# Fitting a helical minibinder to the loops of a restriction endonuclease subunit

A surface made mostly of loops poses an awkward chemical problem. Greasy side chains lie among charges and exposed backbone groups, so a binder has to cover the former without stranding the latter. Our site, on subunit S of a bacterial restriction endonuclease, is such a surface, edged by short stretches of helix and strand.

The target sequence: MGEKRVKGFEKSVWKEVRLGEICKITTGKLDANEMVPNGKYRFYTCAKDYFYINKYAFDTEALLISGNGAYVGYVHYYKGKFNAYQRTYVLDSFIENIRFIKHFLDKNLKKRISNEKMEGNTPYIILSTLSEMLIHLPSLTEQNAIAQILDTAYQELKLYEQKLQLLQAQKKTLMQKLLTGEVLTVKK

The starting binder, 65 residues long: MKKSPETMIQLMDQIKLDQQDYVAKHGKPKPGAPHDRETMIAFLRRNGYSLDDARAIYDEWERRQ

Nothing here is measured: the structures are predicted, and each effect comes from comparing modelled interfaces. Every mutant is made from the best design so far, the parent, and judged against it.

## Helix 1 and the patch around target Phe51

The first mutant combines Leu11→Val and Pro34→Leu. Binder Leu11, in helix 1, rests against target Ala32, Met35, Thr45 and Phe51, while Pro34, in a loop, touches target Asn33. Predicted affinity falls. No reliable binding arrangement emerges. Valine may be too short for the patch, or the loop may need proline's rigidity, but the pair cannot be separated.

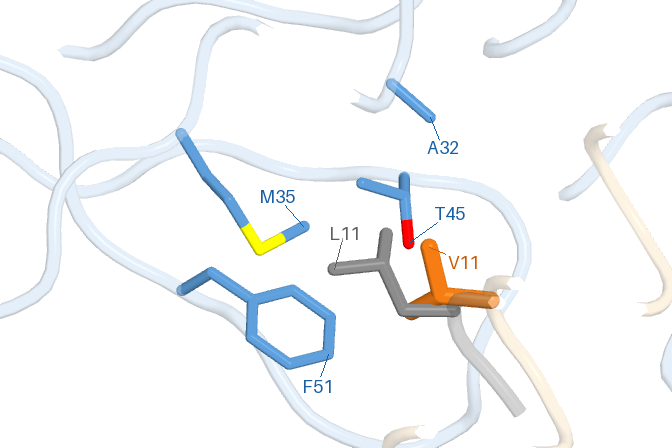
Leu11→Val beside target Ala32, Met35, Thr45 and Phe51, with the old side chain gray, the new one orange and the target's residues blue. Dashes in these pictures mark polar contacts in a single prediction; some don't hold up in repeat predictions, and the text doesn't count them.

Next comes Gln10→Ile. The binder's glutamine lies against target Ala47 and Tyr71 and hydrogen-bonds to the backbone of Lys48. This replacement is expected to enhance affinity greatly, and the mutant becomes the parent. Isoleucine keeps both packing partners and gives up the hydrogen bond, which suggests that a methyl group and an aromatic ring are better served by a hydrocarbon neighbor. Elsewhere, binder Met8 reaches target Phe51 and Asp18 packs against target Asp31, while Lys3 leaves target Tyr52 and Asn47 leaves target Met35.

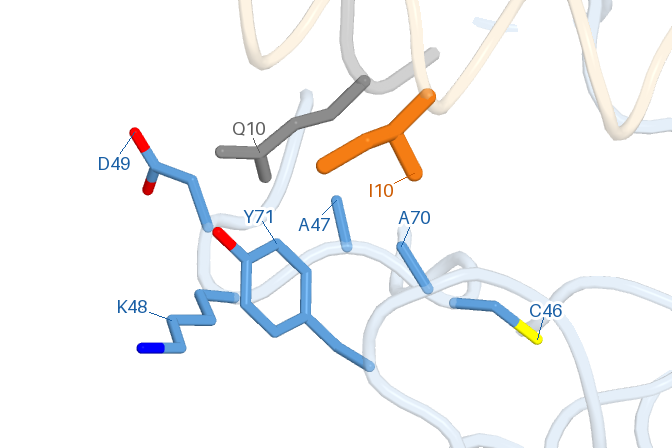
Gln10→Ile with target Ala47, Lys48 and Tyr71.

Leu11→Phe puts a ring where binder leucine meets target Ala32, Met35, Thr45 and Phe51. Predicted affinity drops steeply, and the model cannot place the binder with confidence. Since both side chains are hydrophobic, size or shape is the likely trouble.

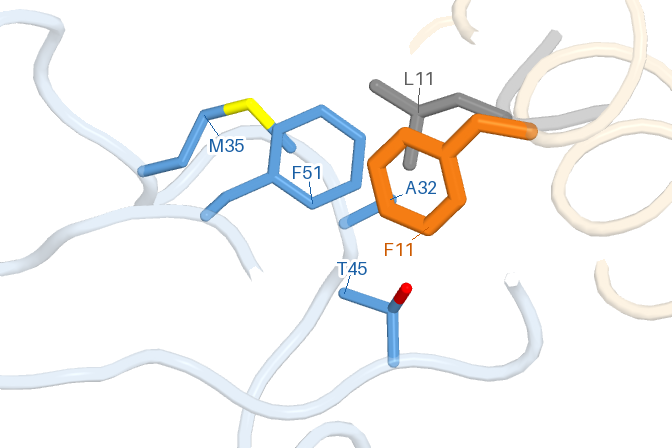
Leu11→Phe among target Ala32, Met35, Thr45 and Phe51.

## Facing target Cys46 and Tyr85

One turn along helix 1, binder Gln14 packs against target Cys46 and Tyr85. Gln14→Leu is expected to reduce affinity sharply. There is no trustworthy pose to inspect, but leucine forks closer to the backbone than glutamine does and may fit this space poorly.

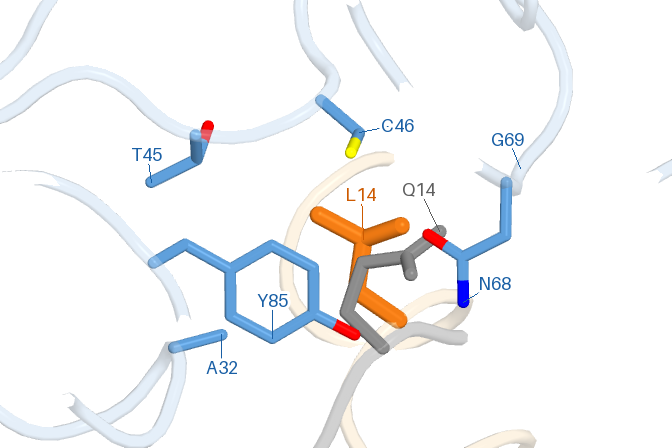
Gln14→Leu near target Cys46, Asn68 and Tyr85.

Gln14→Tyr offers the same two target residues an aromatic ring with a polar tip. Predicted affinity falls a long way, and the pose is again uncertain. A rigid ring may be unable to follow the path of a flexible chain.

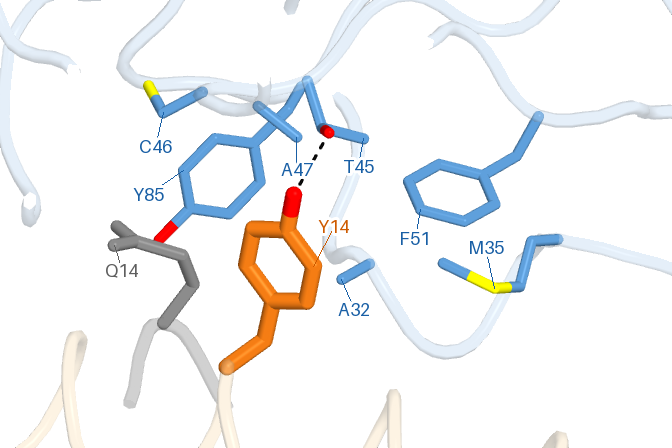
Gln14→Tyr near target Thr45, Cys46 and Tyr85.

## Helix 2 and the region around target Met35

Arg46→Gln changes a residue in the binder's helix 2 that only grazes target Pro37. Predicted affinity rises, so Gln46 joins Ile10 in the parent. The glutamine is just as peripheral as the arginine. Target Met35 regains binder Asn47 and loses Leu11, but these small shifts do not clearly explain the gain.

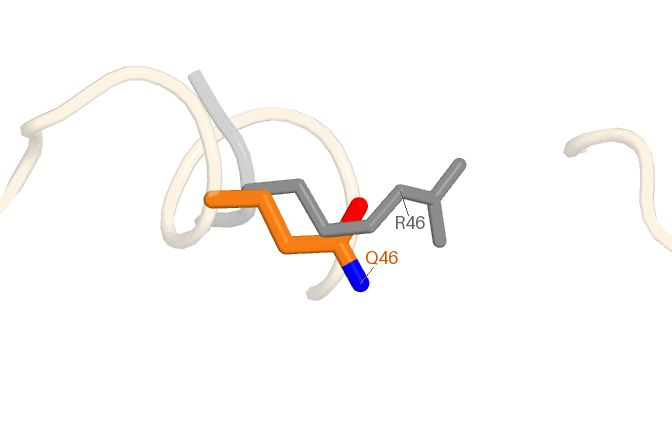
Arg46→Gln, with no target residue close enough to be drawn.

Binder Leu11, now touching target Ala32, Thr45 and Phe51, is swapped for its isomer in Leu11→Ile. The change is expected to reduce affinity heavily, and leaves no dependable model of the complex. Isoleucine branches right beside the backbone, as valine does, so the placement of the carbons seems to matter here.

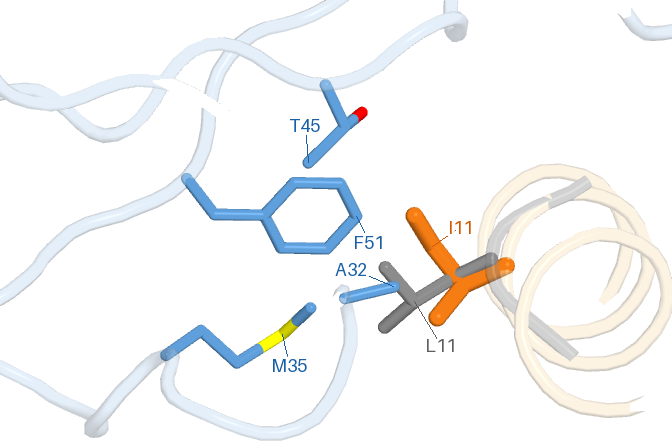
Leu11→Ile beside target Ala32, Met35, Thr45 and Phe51.

Another mutant pairs Ala33→Tyr with Phe43→His. The binder's loop alanine brushes target Asn33, and its helix 2 phenylalanine leans on target Asn33 and Met35. Predicted affinity plunges, with the binder's position unresolved. Histidine could be too polar a partner for methionine, or tyrosine could crowd the loop.

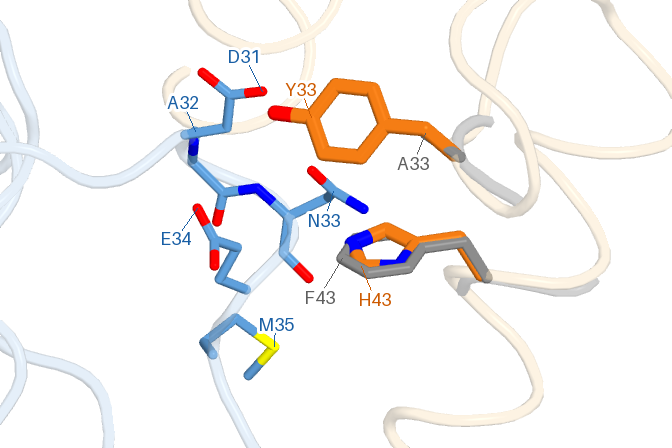
Phe43→His and Ala33→Tyr, overlaid on the parent's pose, near target Asn33 and Met35.

## Along helix 1 toward target Asn68 and Arg87

In the current parent, binder Gln14 hydrogen-bonds to target Asn68 as well as touching Cys46 and Tyr85. Gln14→His brings a large fall in predicted affinity. Histidine packs against target Ala32, Thr45 and Tyr85 and hydrogen-bonds to Thr45 and the Cys46 backbone, but the whole binder shifts. Its Ile10 reaches target Phe51, and its Lys3 moves to target Met35 and Pro37, losing a salt bridge to Asp49 and a hydrogen bond to the Tyr50 backbone. The ring's local gains probably cost too much elsewhere.

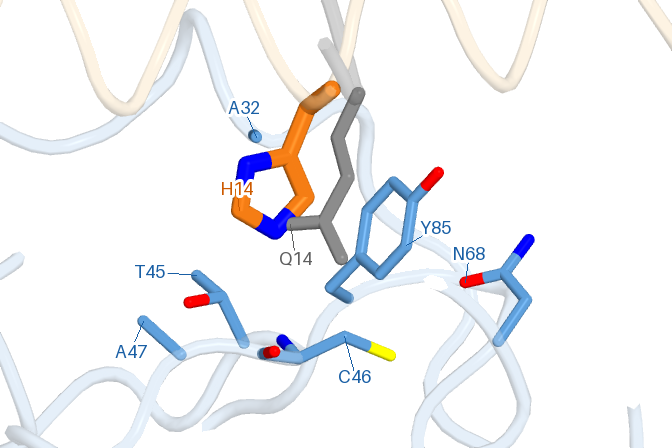
Gln14→His with target Ala32, Thr45, Cys46 and Tyr85.

Leu17→Met and Gln46→Phe arrive together. Binder Leu17 lies against target Arg87, and Gln46 is barely within reach of target Pro37. The pair is expected to reduce affinity severely. With no convincing pose, the cause stays open, although an exposed phenylalanine at the rim might have little to cover.

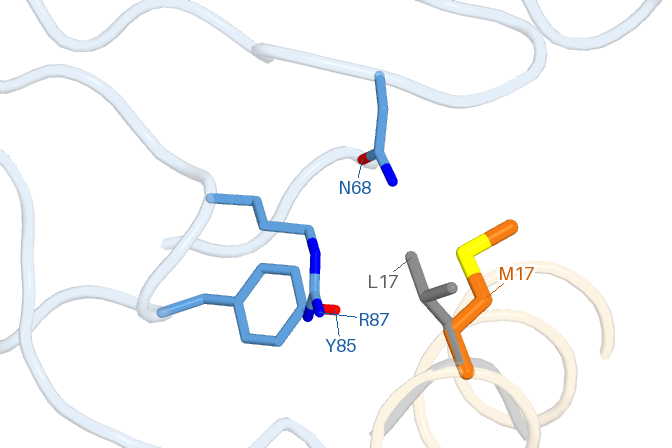
Leu17→Met, overlaid on the parent's pose, beside target Asn68, Tyr85 and Arg87.

The next mutant carries Thr7→Phe and Asp18→Asn. Binder Thr7 touches target Phe51. Binder Asp18 sits close to the like-charged target Asp31, but also forms a salt bridge with Arg87 and hydrogen bonds with Tyr85, Gln86 and the Ala32 backbone. Predicted affinity falls sharply, and no confident arrangement is found. Removing the charge may sacrifice more attraction than it relieves repulsion, though the bulky ring at position 7 could equally be responsible.

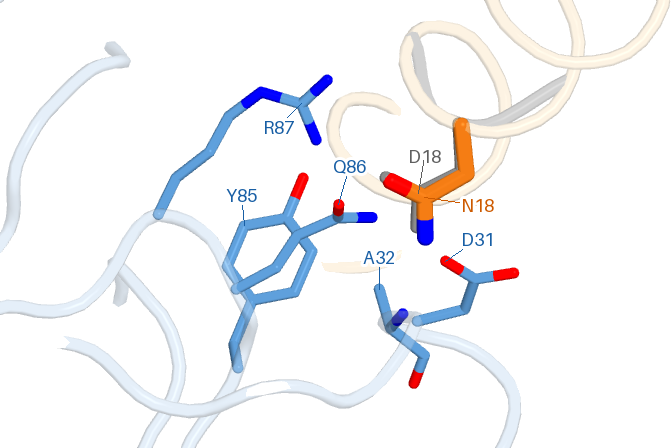
Asp18→Asn, overlaid on the parent's pose, among target Asp31, Ala32, Tyr85, Gln86 and Arg87.

Gln14→Asp shortens and charges the binder side chain that contacts target Cys46, Tyr85 and Asn68. A large loss of affinity is predicted, with no settled pose. Aspartate probably lacks the reach, and its charge would be costly to bury.

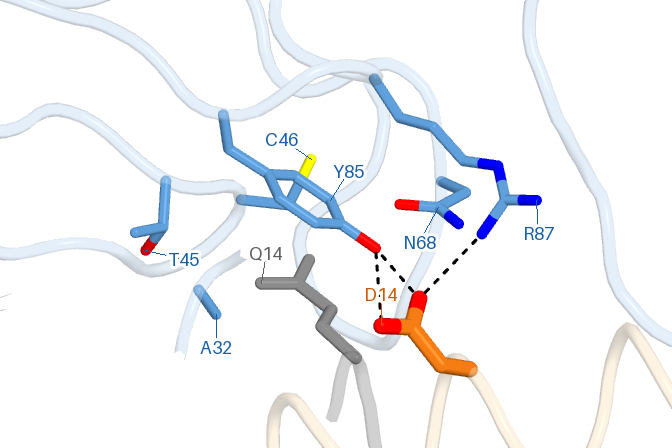
Gln14→Asp near target Cys46, Asn68 and Tyr85.

Gln14→Met is then combined with Leu17→Gln, changing both that contact with target Cys46, Tyr85 and Asn68 and the binder leucine on target Arg87. Together they are expected to enhance affinity, and both pass into the parent. Met14 packs against target Thr45, Cys46 and Tyr85, and its backbone hydrogen-bonds to Tyr85. Gln17 stays on Arg87 and takes over the hydrogen bond to Asn68. Binder Leu11 also recovers target Met35, while Met8 leaves Phe51.

The two may divide the work, with methionine packing and glutamine satisfying the polar partner, but neither is tested alone. Methionine does share glutamine's slender, flexible stem, which leucine, tyrosine, histidine and aspartate all lack.

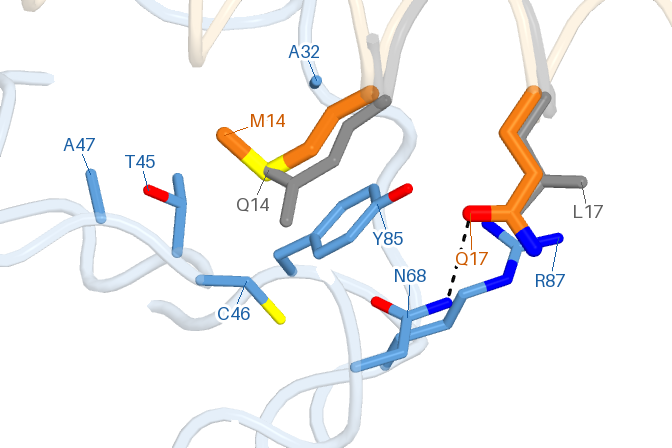
Gln14→Met and Leu17→Gln with target Thr45, Cys46, Asn68, Tyr85 and Arg87.

## The Phe51 patch and the binder's N-terminus

Leu11→Asp introduces a carboxylate where the binder now touches target Ala32, Met35 and Phe51. Predicted affinity collapses, and the binder cannot be placed reliably. These nonpolar side chains presumably offer nothing to replace the water that a charge must shed.

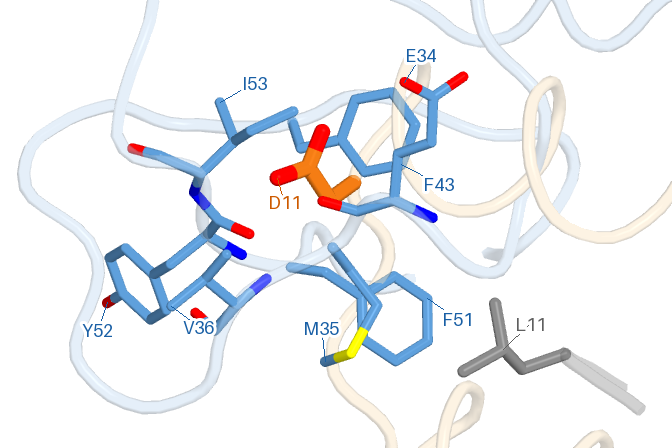
Leu11→Asp, overlaid on the parent's pose, with target Met35, Phe51 and Tyr52.

Leu11→Phe returns, this time in the parent containing Met14, Gln17 and Gln46, where the leucine meets target Ala32, Met35 and Phe51. It is expected to reduce affinity, though less drastically than before. The ring keeps all three partners and adds Thr45. However, binder Ile15 loses target Ala32 and Asn33, and binder Phe43 also loses Asn33. The extra bulk appears to prop its neighbors away from the surface.

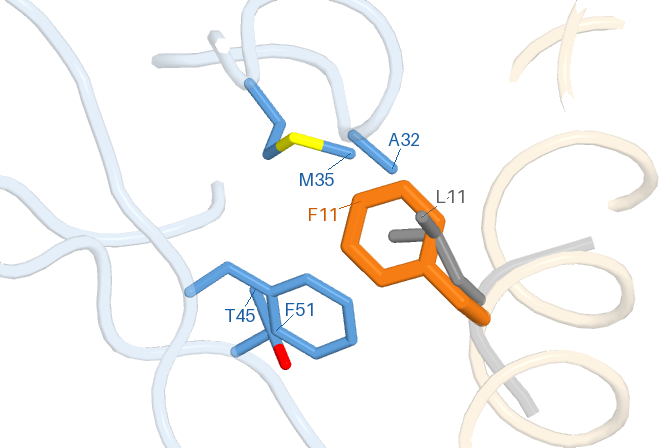
Leu11→Phe against target Ala32, Met35, Thr45 and Phe51.

Met1→Gln alters the binder's first residue, whose backbone hydrogen-bonds to target Asn38. Predicted affinity is essentially unchanged, and the parent is retained. Glutamine only skims Asn38, suggesting that the bond at this chain end contributes little.

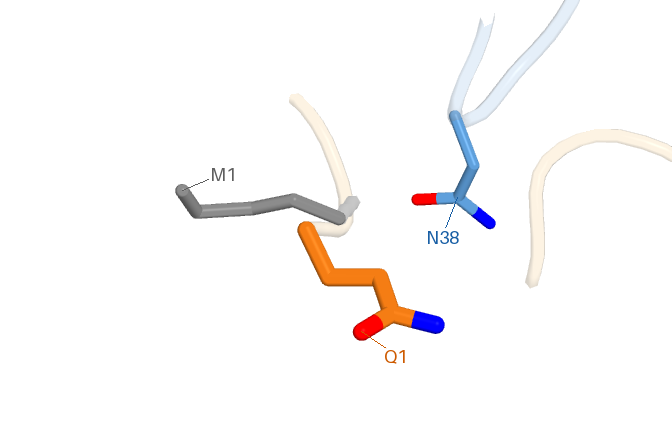
Met1→Gln next to target Asn38.

## What this surface asks of a binder

The best design carries Gln10→Ile, Gln14→Met, Leu17→Gln and Arg46→Gln. Its interface is modelled with confidence, and its predicted affinity is far above that of the start.

Its sequence: MKKSPETMIILMDMIKQDQQDYVAKHGKPKPGAPHDRETMIAFLRQNGYSLDDARAIYDEWERRQ

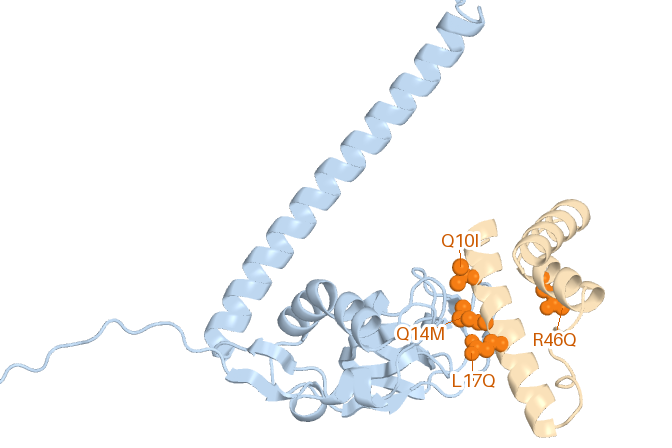
The final complex, with the target pale blue, the binder pale orange and the side chains that differ from the start as orange spheres.

The predictions favor a closely fitted hydrophobic stripe on binder helix 1: isoleucine at 10 against target Ala47 and Tyr71, leucine at 11 against Ala32, Met35 and Phe51, and a long, flexible side chain at 14 against Cys46 and Tyr85. Methionine at 14 is favored in combination with glutamine at 17, which reaches target Asn68.

Polar contacts flank that stripe, with binder Lys3 pairing with target Asp49, Asp18 and Asp21 with Arg87, and Lys30 with Asp31. Binder Ile15 and Phe43 add packing around target Asn33. These contacts persist in the best model, though none is tested by a single replacement. At the rim, glutamine is preferred to arginine at 46, and position 1 tolerates glutamine.

The predictions argue against branching beside the backbone, aromatic bulk or negative charge at 11, and against rings, leucine or aspartate at 14. Above all, they favor side chains that fit without displacing their neighbors.